The target was a bacterial DUF4143 domain-containing protein, possibly a single domain of it, with the sequence: MVNFILENAEGKVVGIEVKASSTVTGRDFKGLHALSEAIGKRFHRGIVLYTGTENIPFGKYLHALPVSYLWTYGTKKQNRK

Its binding site combined a polar loop, a short helical stretch and a hydrophobic strand. The starting binder was an antibody Fv: VH: QVQLKESGPGLVAPSQSLSITCTVSGFSLTSYNVNWVRQPPGKGLEWLGMIDSGGTTDYNSALKSRLSISKDNSKSQVFLKMNSLHTDDTARYYCARVSKFSADYWGQGTTLTVSS VL: DIQMTQSPASLSASVGETVTITCRASGNIYKFVAWYQQKQGKSPQLLVYYASNLADGVPSRFSGSGSGTQYSLKINSLQPEDFGSYYCQHSYDTERTFGGGTKLEIK

Here is the predicted structure of the unmutated complex.
């Protein structure tokens, strides 16, 4: 289940999952894969925010990013409710 | 230099308990996860479990009732405990650092023999 | 639980040949697979992560590929030091299971 969906004026979509753990598995991207399949070319990026320290790209479109990135990066692009 | 080194008892009797210590250097246990993996003589690799940087553990479900993984971040040590040993638990036991969902550095392993 | 079926279990080849080892996952693992080499008497070493990324220091004659349920490790121009065992491992689920291994023997 994707926690946040961000959409720009052109209809491009970023999906964000949040995990309160430093352990991430490929299953944590399942909701992002489902979103990508549902919206096709509108899918821009899928992000899992987690409590680990590595910024990990998985191909062009999927990332695992530290939740600390929200305040060290200086932007709020990966919002959390 | 990233290094991991396992230290254990070598020989243990059946029904007793195993305690193995993995001592790490060159990285912080608060930044990386650590896997435990074993290899019986002449056989393949078996994942035992993992402890993440925050201290959360996951275990091989077939062994979960007998396994406990813990760590001491200040001593740079990860601990594997296994209860109720069988002769089938005879193996080489490894700890390994996890980066990018993969075990990128491994210890040399320590051999456990379970025999009466 | 995702099970990894690795084939072949053993393989003999000559120096200079190209060999391919495969792993089949029991469900889609979305490229969350790593490959390891274990030389006799030594610890495993990471070769490939996320299906196709070479680990640091790994010779370019190694390559990984695949998607969905089927993944491969290819060794071009086999060298004498490539003798040993090879294992795949998924990281799609909590249980990070290994394939059964492939023993590569150099003729």
């Amino acid at each position: 289940m994707v926690n946040f969906i961000l959409e720009n004026a052109e209809g491009k979509v970023v999906g964000i999952e949040v995990k309160a753990s430093s352990t991430v598995t490929g299953r944590d991207f399942k909701g992002l894969h489902a979103l990508s399949e549902a919206i096709g070319k509108r899918f821009h990026r899928g992000i899992v925010l987690y409590t680990g320290t590595e910024n990990i790209p998985f191909g062009k479109y999927l990332h695992a990013l530290p939740v600390s990135y929200l305040w060290t990066y200086g932007t709020k692009k990966q919002n959390r409710k | 230099q990233v290094q991991l080194k396992e230290s254990g008892p070598g020989l243990v009797a059946p029904s007793q308990s195993l305690s193995i210590t993995c001592t790490v250097s060159g990285f912080s246990l608060t930044s990386y996860n650590v896997n435990w993996v074993r290899q019986p003589p002449g056989k393949g690799l078996e994942w035992l479990g993992m402890i993440d940087s925050g201290g959360t553990t996951d275990y091989n479900s077939a062994l979960k009732s007998r396994l406990s993984i813990s760590k001491d971040n200040s001593k740079s040590q990860v601990f594997l405990k296994m209860n109720s040993l069988h002769t089938d638990d005879t193996a080489r036991y490894y700890c390994a650092r996890v980066s990018k969902f993969s075990a990128d550095y491994w210890g040399q392993g320590t051999t456990l023999t379970v025999s009466s | 639980d995702i099970q990894m079926t690795q084939s072949p279990a053993s393989l003999s080849a000559s120096v200079g040949e190209t060999v391919t080892i495969t792993c089949r996952a029991s469900g889609n693992i979305y490229k969350f697979v790593a490959w390891y080499q274990q030389k006799q008497g030594k610890s495993p070493q990471l070769l490939v992560y996320y299906a196709s990324n070479l680990a640091d220091g790994v010779p370019s004659r190694f390559s990984g590929s695949g998607s969905g349920t089927q993944y491969s490790l290819k060794i071009n121009s086999l060298q004498p030091e490539d003798f040993g065992s090879y294992y795949c491992q998924h990281s799609y689920d909590t249980e990070r299971t290994f394939g059964g291994g492939t023993k590569l023997e150099i003729k």

Numbering runs sequentially along each chain, and antibody residues are marked VH or VL. On the target, the loop from Ser21 to Thr25 led into a helix bearing Gly26, Arg27, Phe29, Lys30 and His33. A second loop presented Thr51, Thr53 and Glu54, and the strand supplied Ile56 and Phe58. All structures and effects on binding were computed rather than measured, reflecting how a predictive model judged each interface.

By the model's reckoning, the VH S99N mutant was a far weaker binder than the starting design, which remained the current lead. VH Ser99, in CDR-H3, had hydrogen-bonded to target Glu54. Asparagine can also donate hydrogen bonds, but its larger amide may not have fitted where the hydroxyl did. The mutant could not be placed reliably on the target, leaving its contacts unknown.

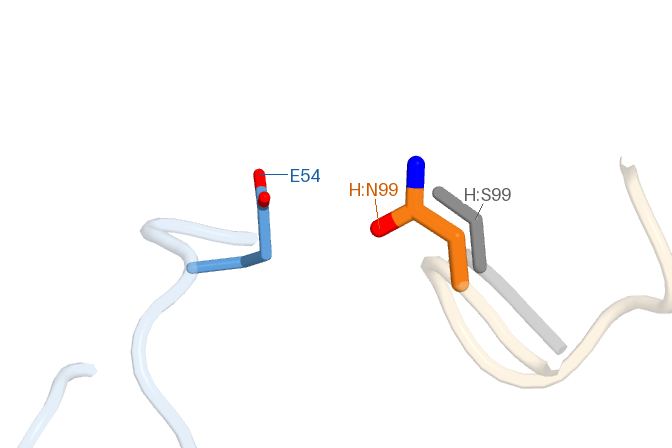
VH S99N beside target Glu54, with the old side chain in gray, the new one in orange and the target in blue. Only one of the repeated predictions is pictured each time, with dashes for its possible hydrogen bonds; the description keeps to bonds found in a majority of the models.

VL F32Y was worth a look, because it made no clear difference to predicted binding. VL Phe32, in CDR-L1, lay against target Gly26, Phe29 and Phe58. Tyrosine preserved that aromatic packing and added a hydrogen bond to target His33. The new bond may only have repaid the cost of taking the hydroxyl out of water, and phenylalanine was retained.

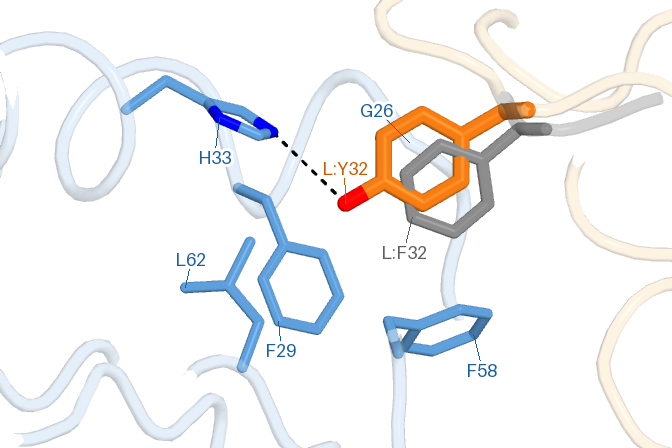
VL F32Y among target Gly26, Phe29, His33 and Phe58.

What happened to predicted binding with VL Y92A was that it fell sharply. In CDR-L3, the backbone of VL Tyr92 had hydrogen-bonded to target Thr25, Gly26 and Arg27, while the residue also packed against the latter two. Alanine has the same backbone groups, yet gave no dependable binding arrangement, suggesting that the ring helped seat this loop against the helix.

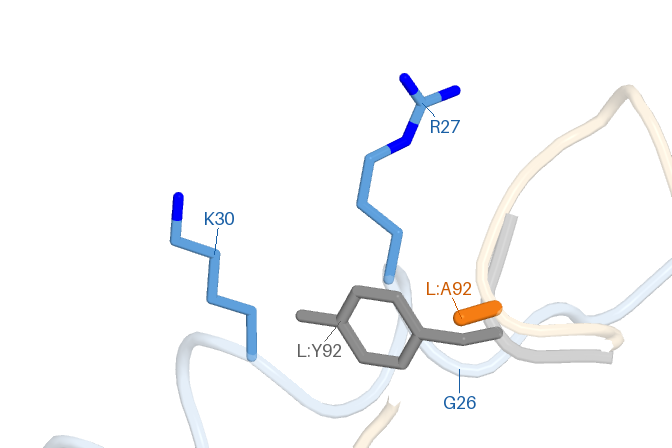
VL Y92A near target Gly26, Arg27 and Lys30.

As far as binding the target went, VL Y50F + VL S91Y was predicted to be neutral. VL Phe50, in CDR-L2, rested on target Phe58 as tyrosine had. VL Tyr91 kept serine's backbone-to-backbone hydrogen bond with target Gly26, an interaction that involves no side-chain atoms. Nearby, VL Arg96 lost its bond to the backbone of target Val24. Neither change was kept.

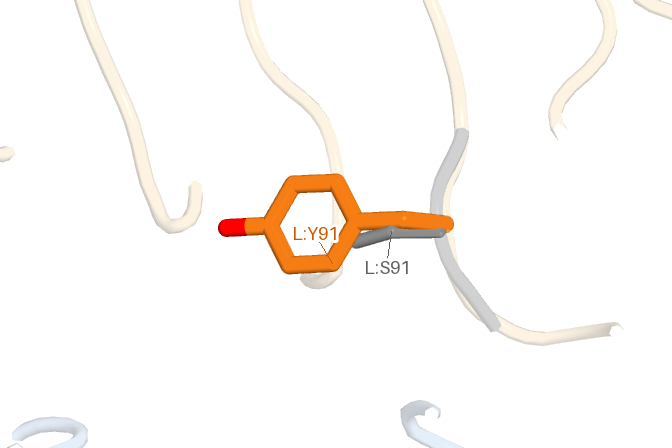
VL S91Y, with no target residue near enough to be drawn.

The predicted effect of VL Y92A + VL R96M on affinity was detrimental. The pair removed both the ring that lay against target Gly26 and Arg27 and the guanidinium that could donate a hydrogen bond to the target Val24 backbone. No trustworthy complex emerged, so contacts could not explain why the penalty was milder than for VL Y92A alone.

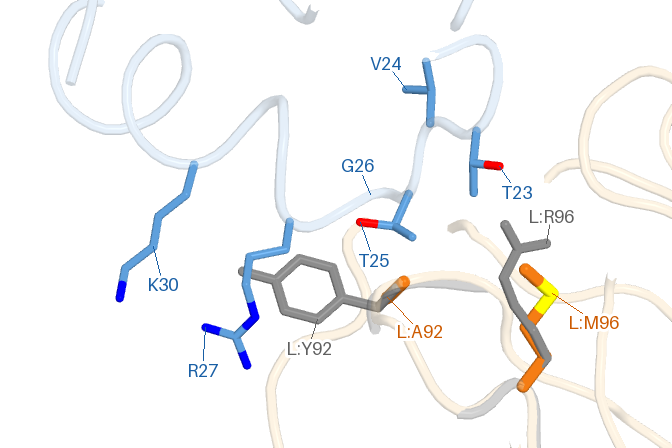
VL Y92A + VL R96M laid onto the earlier design's pose, beside target Thr23 to Arg27 and Lys30.

In the model's estimate, the VH Y32G mutant was about as good a binder as the current lead. VH Tyr32, in CDR-H1, had leaned on target Glu54. Glycine made no lasting contact, and the backbone bond from VH Lys100 to that glutamate also disappeared. Both interactions therefore seemed dispensable, although the change was not adopted.

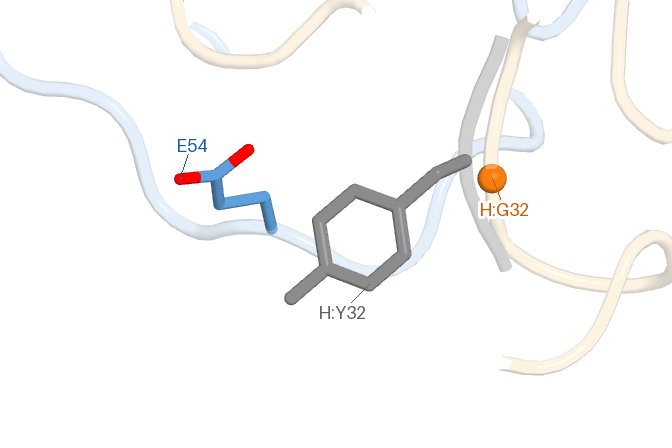
VH Y32G next to target Glu54.

VH M50Y + VL Y50T was worth a look, because it left modelled binding about where it was. VH Tyr50 took over methionine's packing against target Thr23, and the smaller VL Thr50 still reached target Phe58. That phenylalanine gained VL Lys31 as a neighbor but lost VH Phe101, while VH Asp52 stopped packing against target Thr23. These shifts may have balanced out, and the current lead stood.

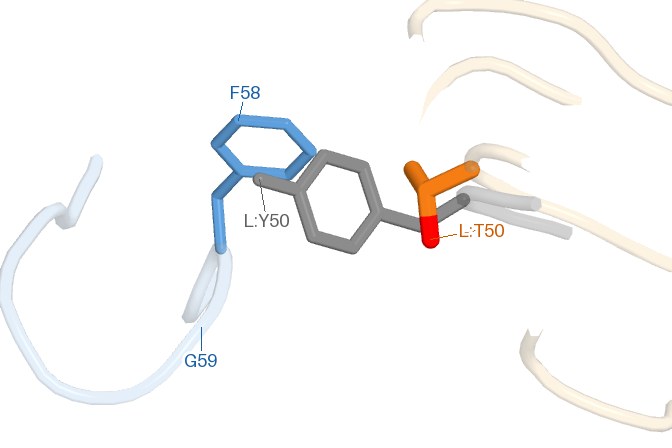
VL Y50T beside target Phe58 and Gly59.

What happened to computed binding with VL D93Q was that it essentially stayed put. VL Asp93 had formed a salt bridge with target Arg27, whereas the uncharged glutamine only grazed that arginine and target Thr25. Water competes well for charged groups, which may be why the bridge counted for little. Aspartate stayed in place.

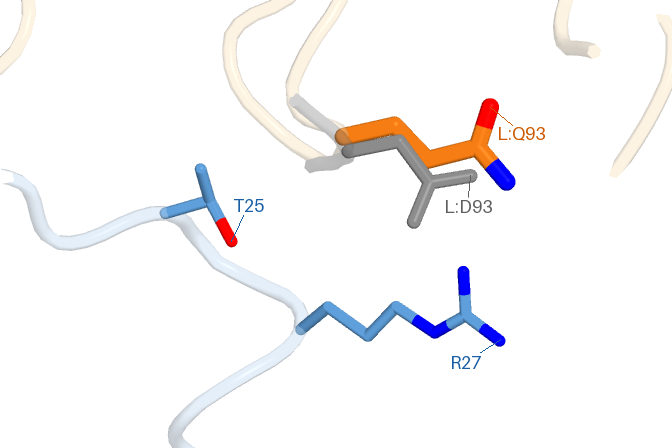
VL D93Q with target Thr25 and Arg27.

As far as predicted binding went, VH D52Y + VL S91Y was severely detrimental. VH Asp52, in CDR-H2, had hydrogen-bonded to target Ser21 and Thr23 and nestled against Ser22 and Thr23, while VL Ser91 bonded to target Gly26 through the backbone. The mutant's position on the target was uncertain. Since VL S91Y had been tolerated in another pair, the bulky ring replacing aspartate was the likelier cause, though it was never tested alone.

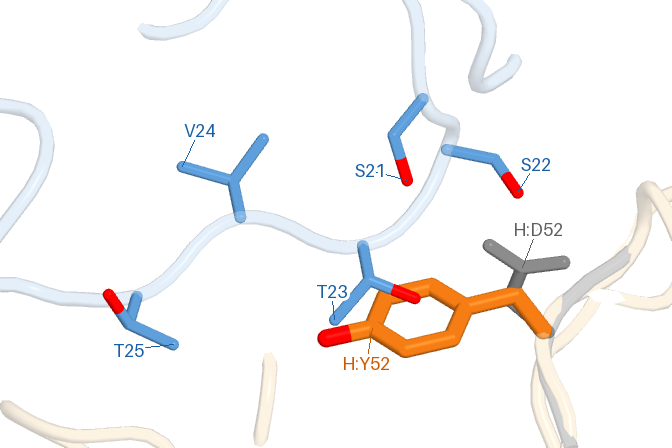
VH D52Y laid onto the earlier design's pose, alongside target Ser21 to Thr25.

The expected effect of VL Y30Q + VL Y92H on affinity was unfavorable. Both tyrosines had covered the target helix, VL Tyr30 at His33 and VL Tyr92 at Gly26 and Arg27. Glutamine and histidine offer less nonpolar surface and perhaps covered it less well. With two changes and no reliable structure, the loss could not be assigned to either.

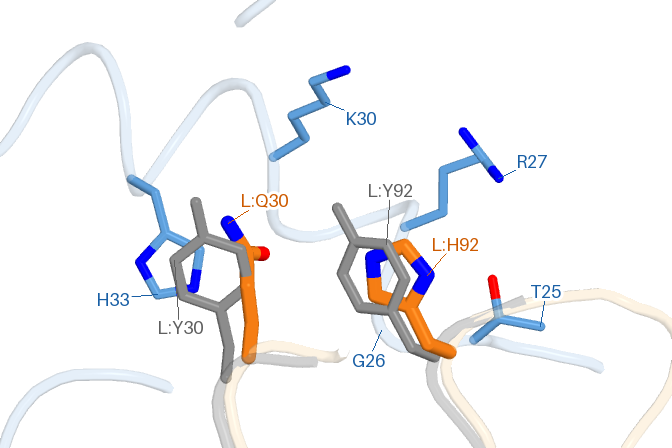
VL Y30Q + VL Y92H near target Gly26, Arg27, Lys30 and His33.

By the model's reckoning, the VH G54H mutant bound about as well as the current lead. VH Gly54 had only brushed target Ser22. Histidine packed against target Ser22 and Thr51 and hydrogen-bonded to both the backbone and side chain of Thr51. However, VH Asp52 lost its bond to target Ser21 and its packing with Thr23, possibly cancelling the gain. Glycine was retained.

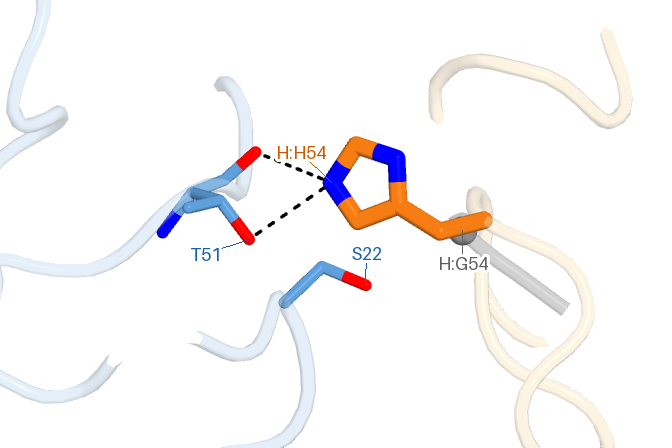
VH G54H beside target Ser22 and Thr51.

VH M50Q + VL R96Y merited a look, because it impaired predicted binding. Both positions faced the same target loop, where VH Met50 had packed against Thr23 and VL Arg96 had bonded to the Val24 backbone. Glutamine is more polar than methionine, and tyrosine lacks arginine's flexible reach. Either could have mattered, as the new contacts could not be established.

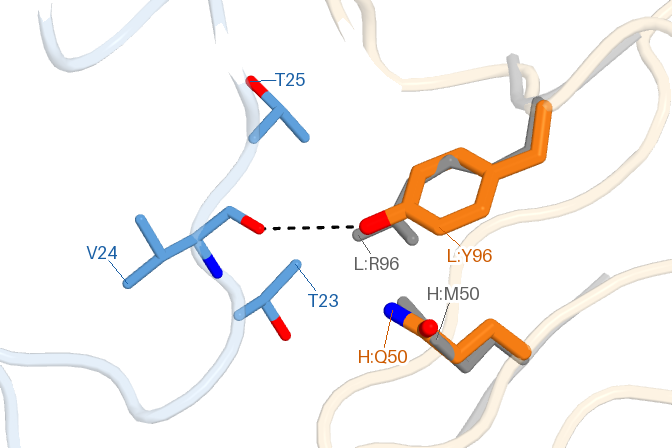
VH M50Q + VL R96Y with target Thr23, Val24 and Thr25.

What happened to modelled binding with VL R96H was that it went down. This mutant isolated the arginine's position and again yielded no convincing complex. Histidine is shorter and mostly uncharged, so it probably could not reproduce the bond to the target Val24 backbone. That bond had vanished harmlessly in VL Y50F + VL S91Y, however, so arginine's shape or charge may also have counted.

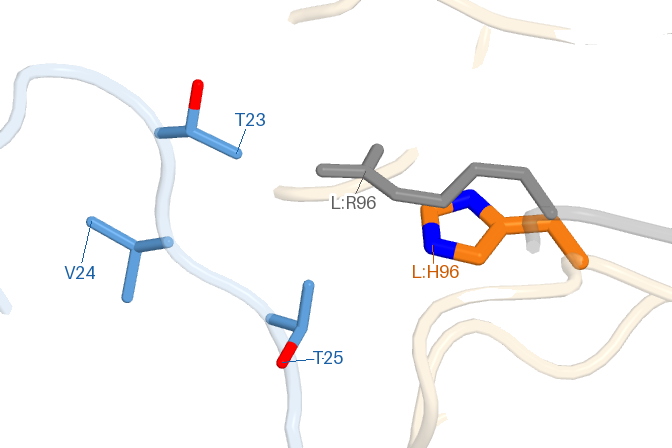
VL R96H near target Thr23, Val24 and Thr25.

As far as binding the target went, VL Y30L was predicted to be beneficial. VL Tyr30 had packed against target His33 alone, whereas leucine met both Lys30 and His33, about one helical turn apart. Its branched aliphatic side chain may have fitted better between the lysine's hydrocarbon stem and the histidine ring. This mutant became the current lead.

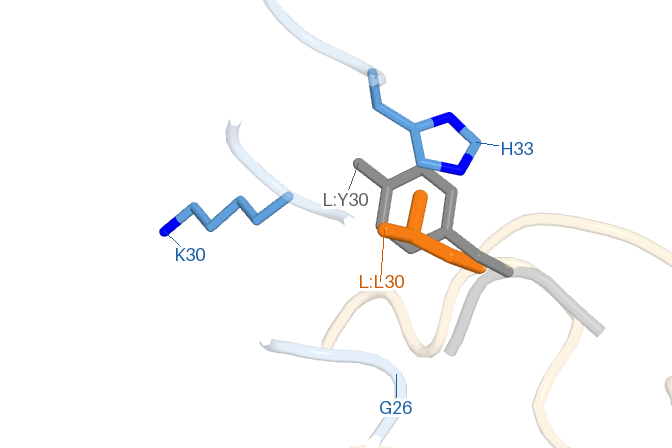
VL Y30L beside target Gly26, Lys30 and His33.

The computed effect of VH K100I + VL L30N on affinity was detrimental. VH Ile100 preserved lysine's packing against target Ile56 but lost the backbone bond to Glu54. The polar VL Asn30 still touched target His33 but no longer Lys30. Because the same backbone bond had been expendable in VH Y32G, losing leucine was a plausible cause, although the changes were not separated.

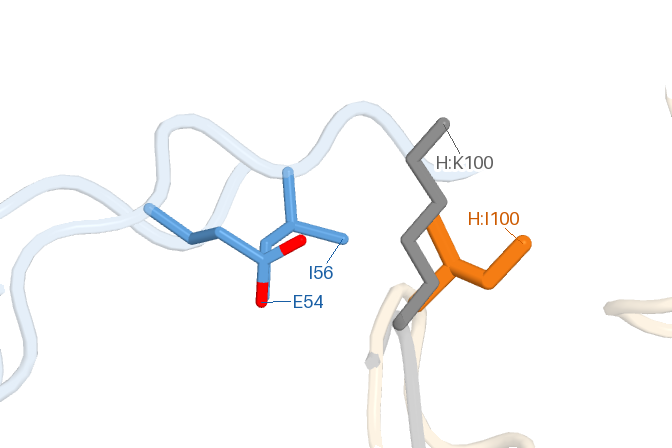
VH K100I with target Glu54 and Ile56.

In the model's estimate, the VH S53T + VH F101M mutant was a stronger binder than the current lead. VH Thr53 kept serine's backbone and side-chain hydrogen bonds to target Ser22 and, with its extra methyl group, also packed there. VH Met101 retained phenylalanine's contacts with target Val24, Thr25 and Phe58 but gave up Phe29 and Ile56. Meanwhile, VH Asn33 gained a bond to the target Ser22 backbone, and VH Asp52 lost its packing with that loop and a bond to the target Thr23 backbone. The loop may have settled into a better fit, but neither change could be credited alone. Both were carried forward.

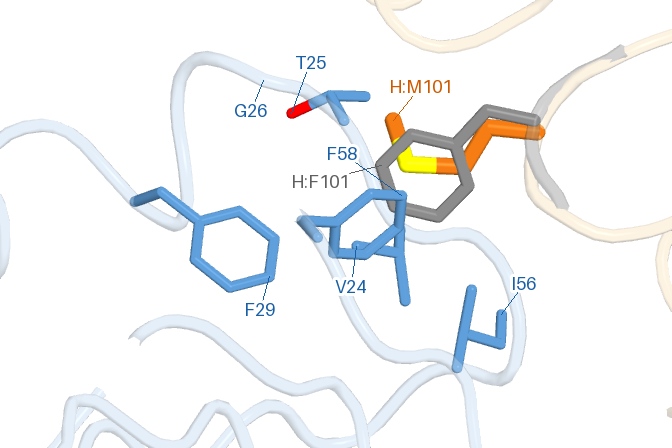
VH F101M among target Val24, Thr25, Phe29, Ile56 and Phe58.

VL Y50I was worth a look, because it weakened predicted binding relative to the current lead. Isoleucine packed against target Phe58 just as VL Tyr50 had, so the contacts did not explain the loss. Nor was a ring clearly required, since threonine as well as phenylalanine had been tolerated here, albeit in paired changes to the starting design.

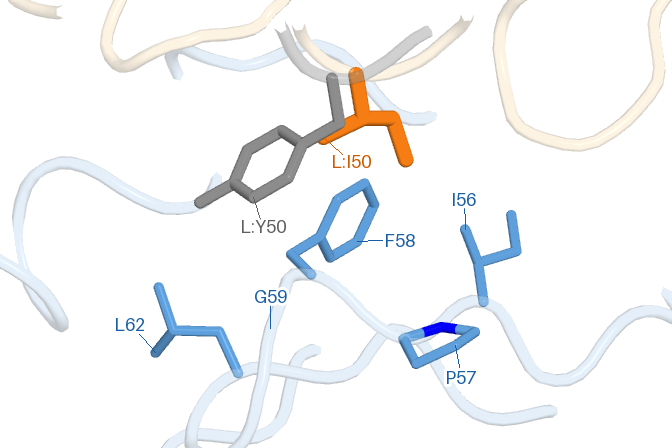
VL Y50I near target Ile56, Pro57, Phe58 and Gly59.

The best design overall carried VH S53T + VH F101M + VL Y30L. It was predicted to bind far better than the starting design, with moderate confidence in the modelled interface. Its sequence was: VH: QVQLKESGPGLVAPSQSLSITCTVSGFSLTSYNVNWVRQPPGKGLEWLGMIDTGGTTDYNSALKSRLSISKDNSKSQVFLKMNSLHTDDTARYYCARVSKMSADYWGQGTTLTVSS VL: DIQMTQSPASLSASVGETVTITCRASGNILKFVAWYQQKQGKSPQLLVYYASNLADGVPSRFSGSGSGTQYSLKINSLQPEDFGSYYCQHSYDTERTFGGGTKLEIK

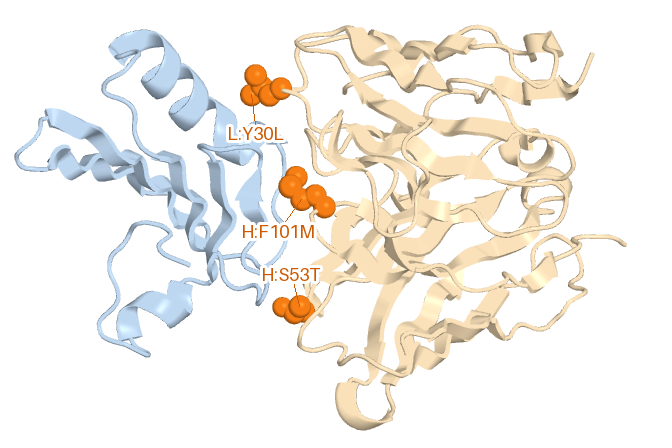
The final complex, with the target in pale blue, the binder in pale orange and the side chains of VH Thr53, VH Met101 and VL Leu30 as orange spheres.

The predictions favored a binder that met this target's loops with small polar side chains: VH Asp52 and VH Thr53 at target Ser21 and Ser22, and VH Ser99 at target Glu54. Around the start of the helix, they favored aromatic VL Tyr92, bonded through its backbone to target Gly26 and Arg27, and long, positively charged VL Arg96 reaching target Val24. Hydrophobic packing completed the interface, with VL Leu30 on target His33 (its Lys30 contact did not persist in the final model), VL Phe32 and VL Tyr50 around target Phe58, and VH Met101, introduced together with VH Thr53, spanning target Val24, Thr25 and Phe58.

They disfavored asparagine at VH 99, alanine at VL 92, histidine at VL 96 and isoleucine at VL 50, as well as paired changes that put a bulky ring at VH 52 or a polar amide at VL 30. Extra hydrogen bonds from VL 32 or VH 54 brought no expected gain, suggesting that the fit of a side chain mattered more than simply adding contacts.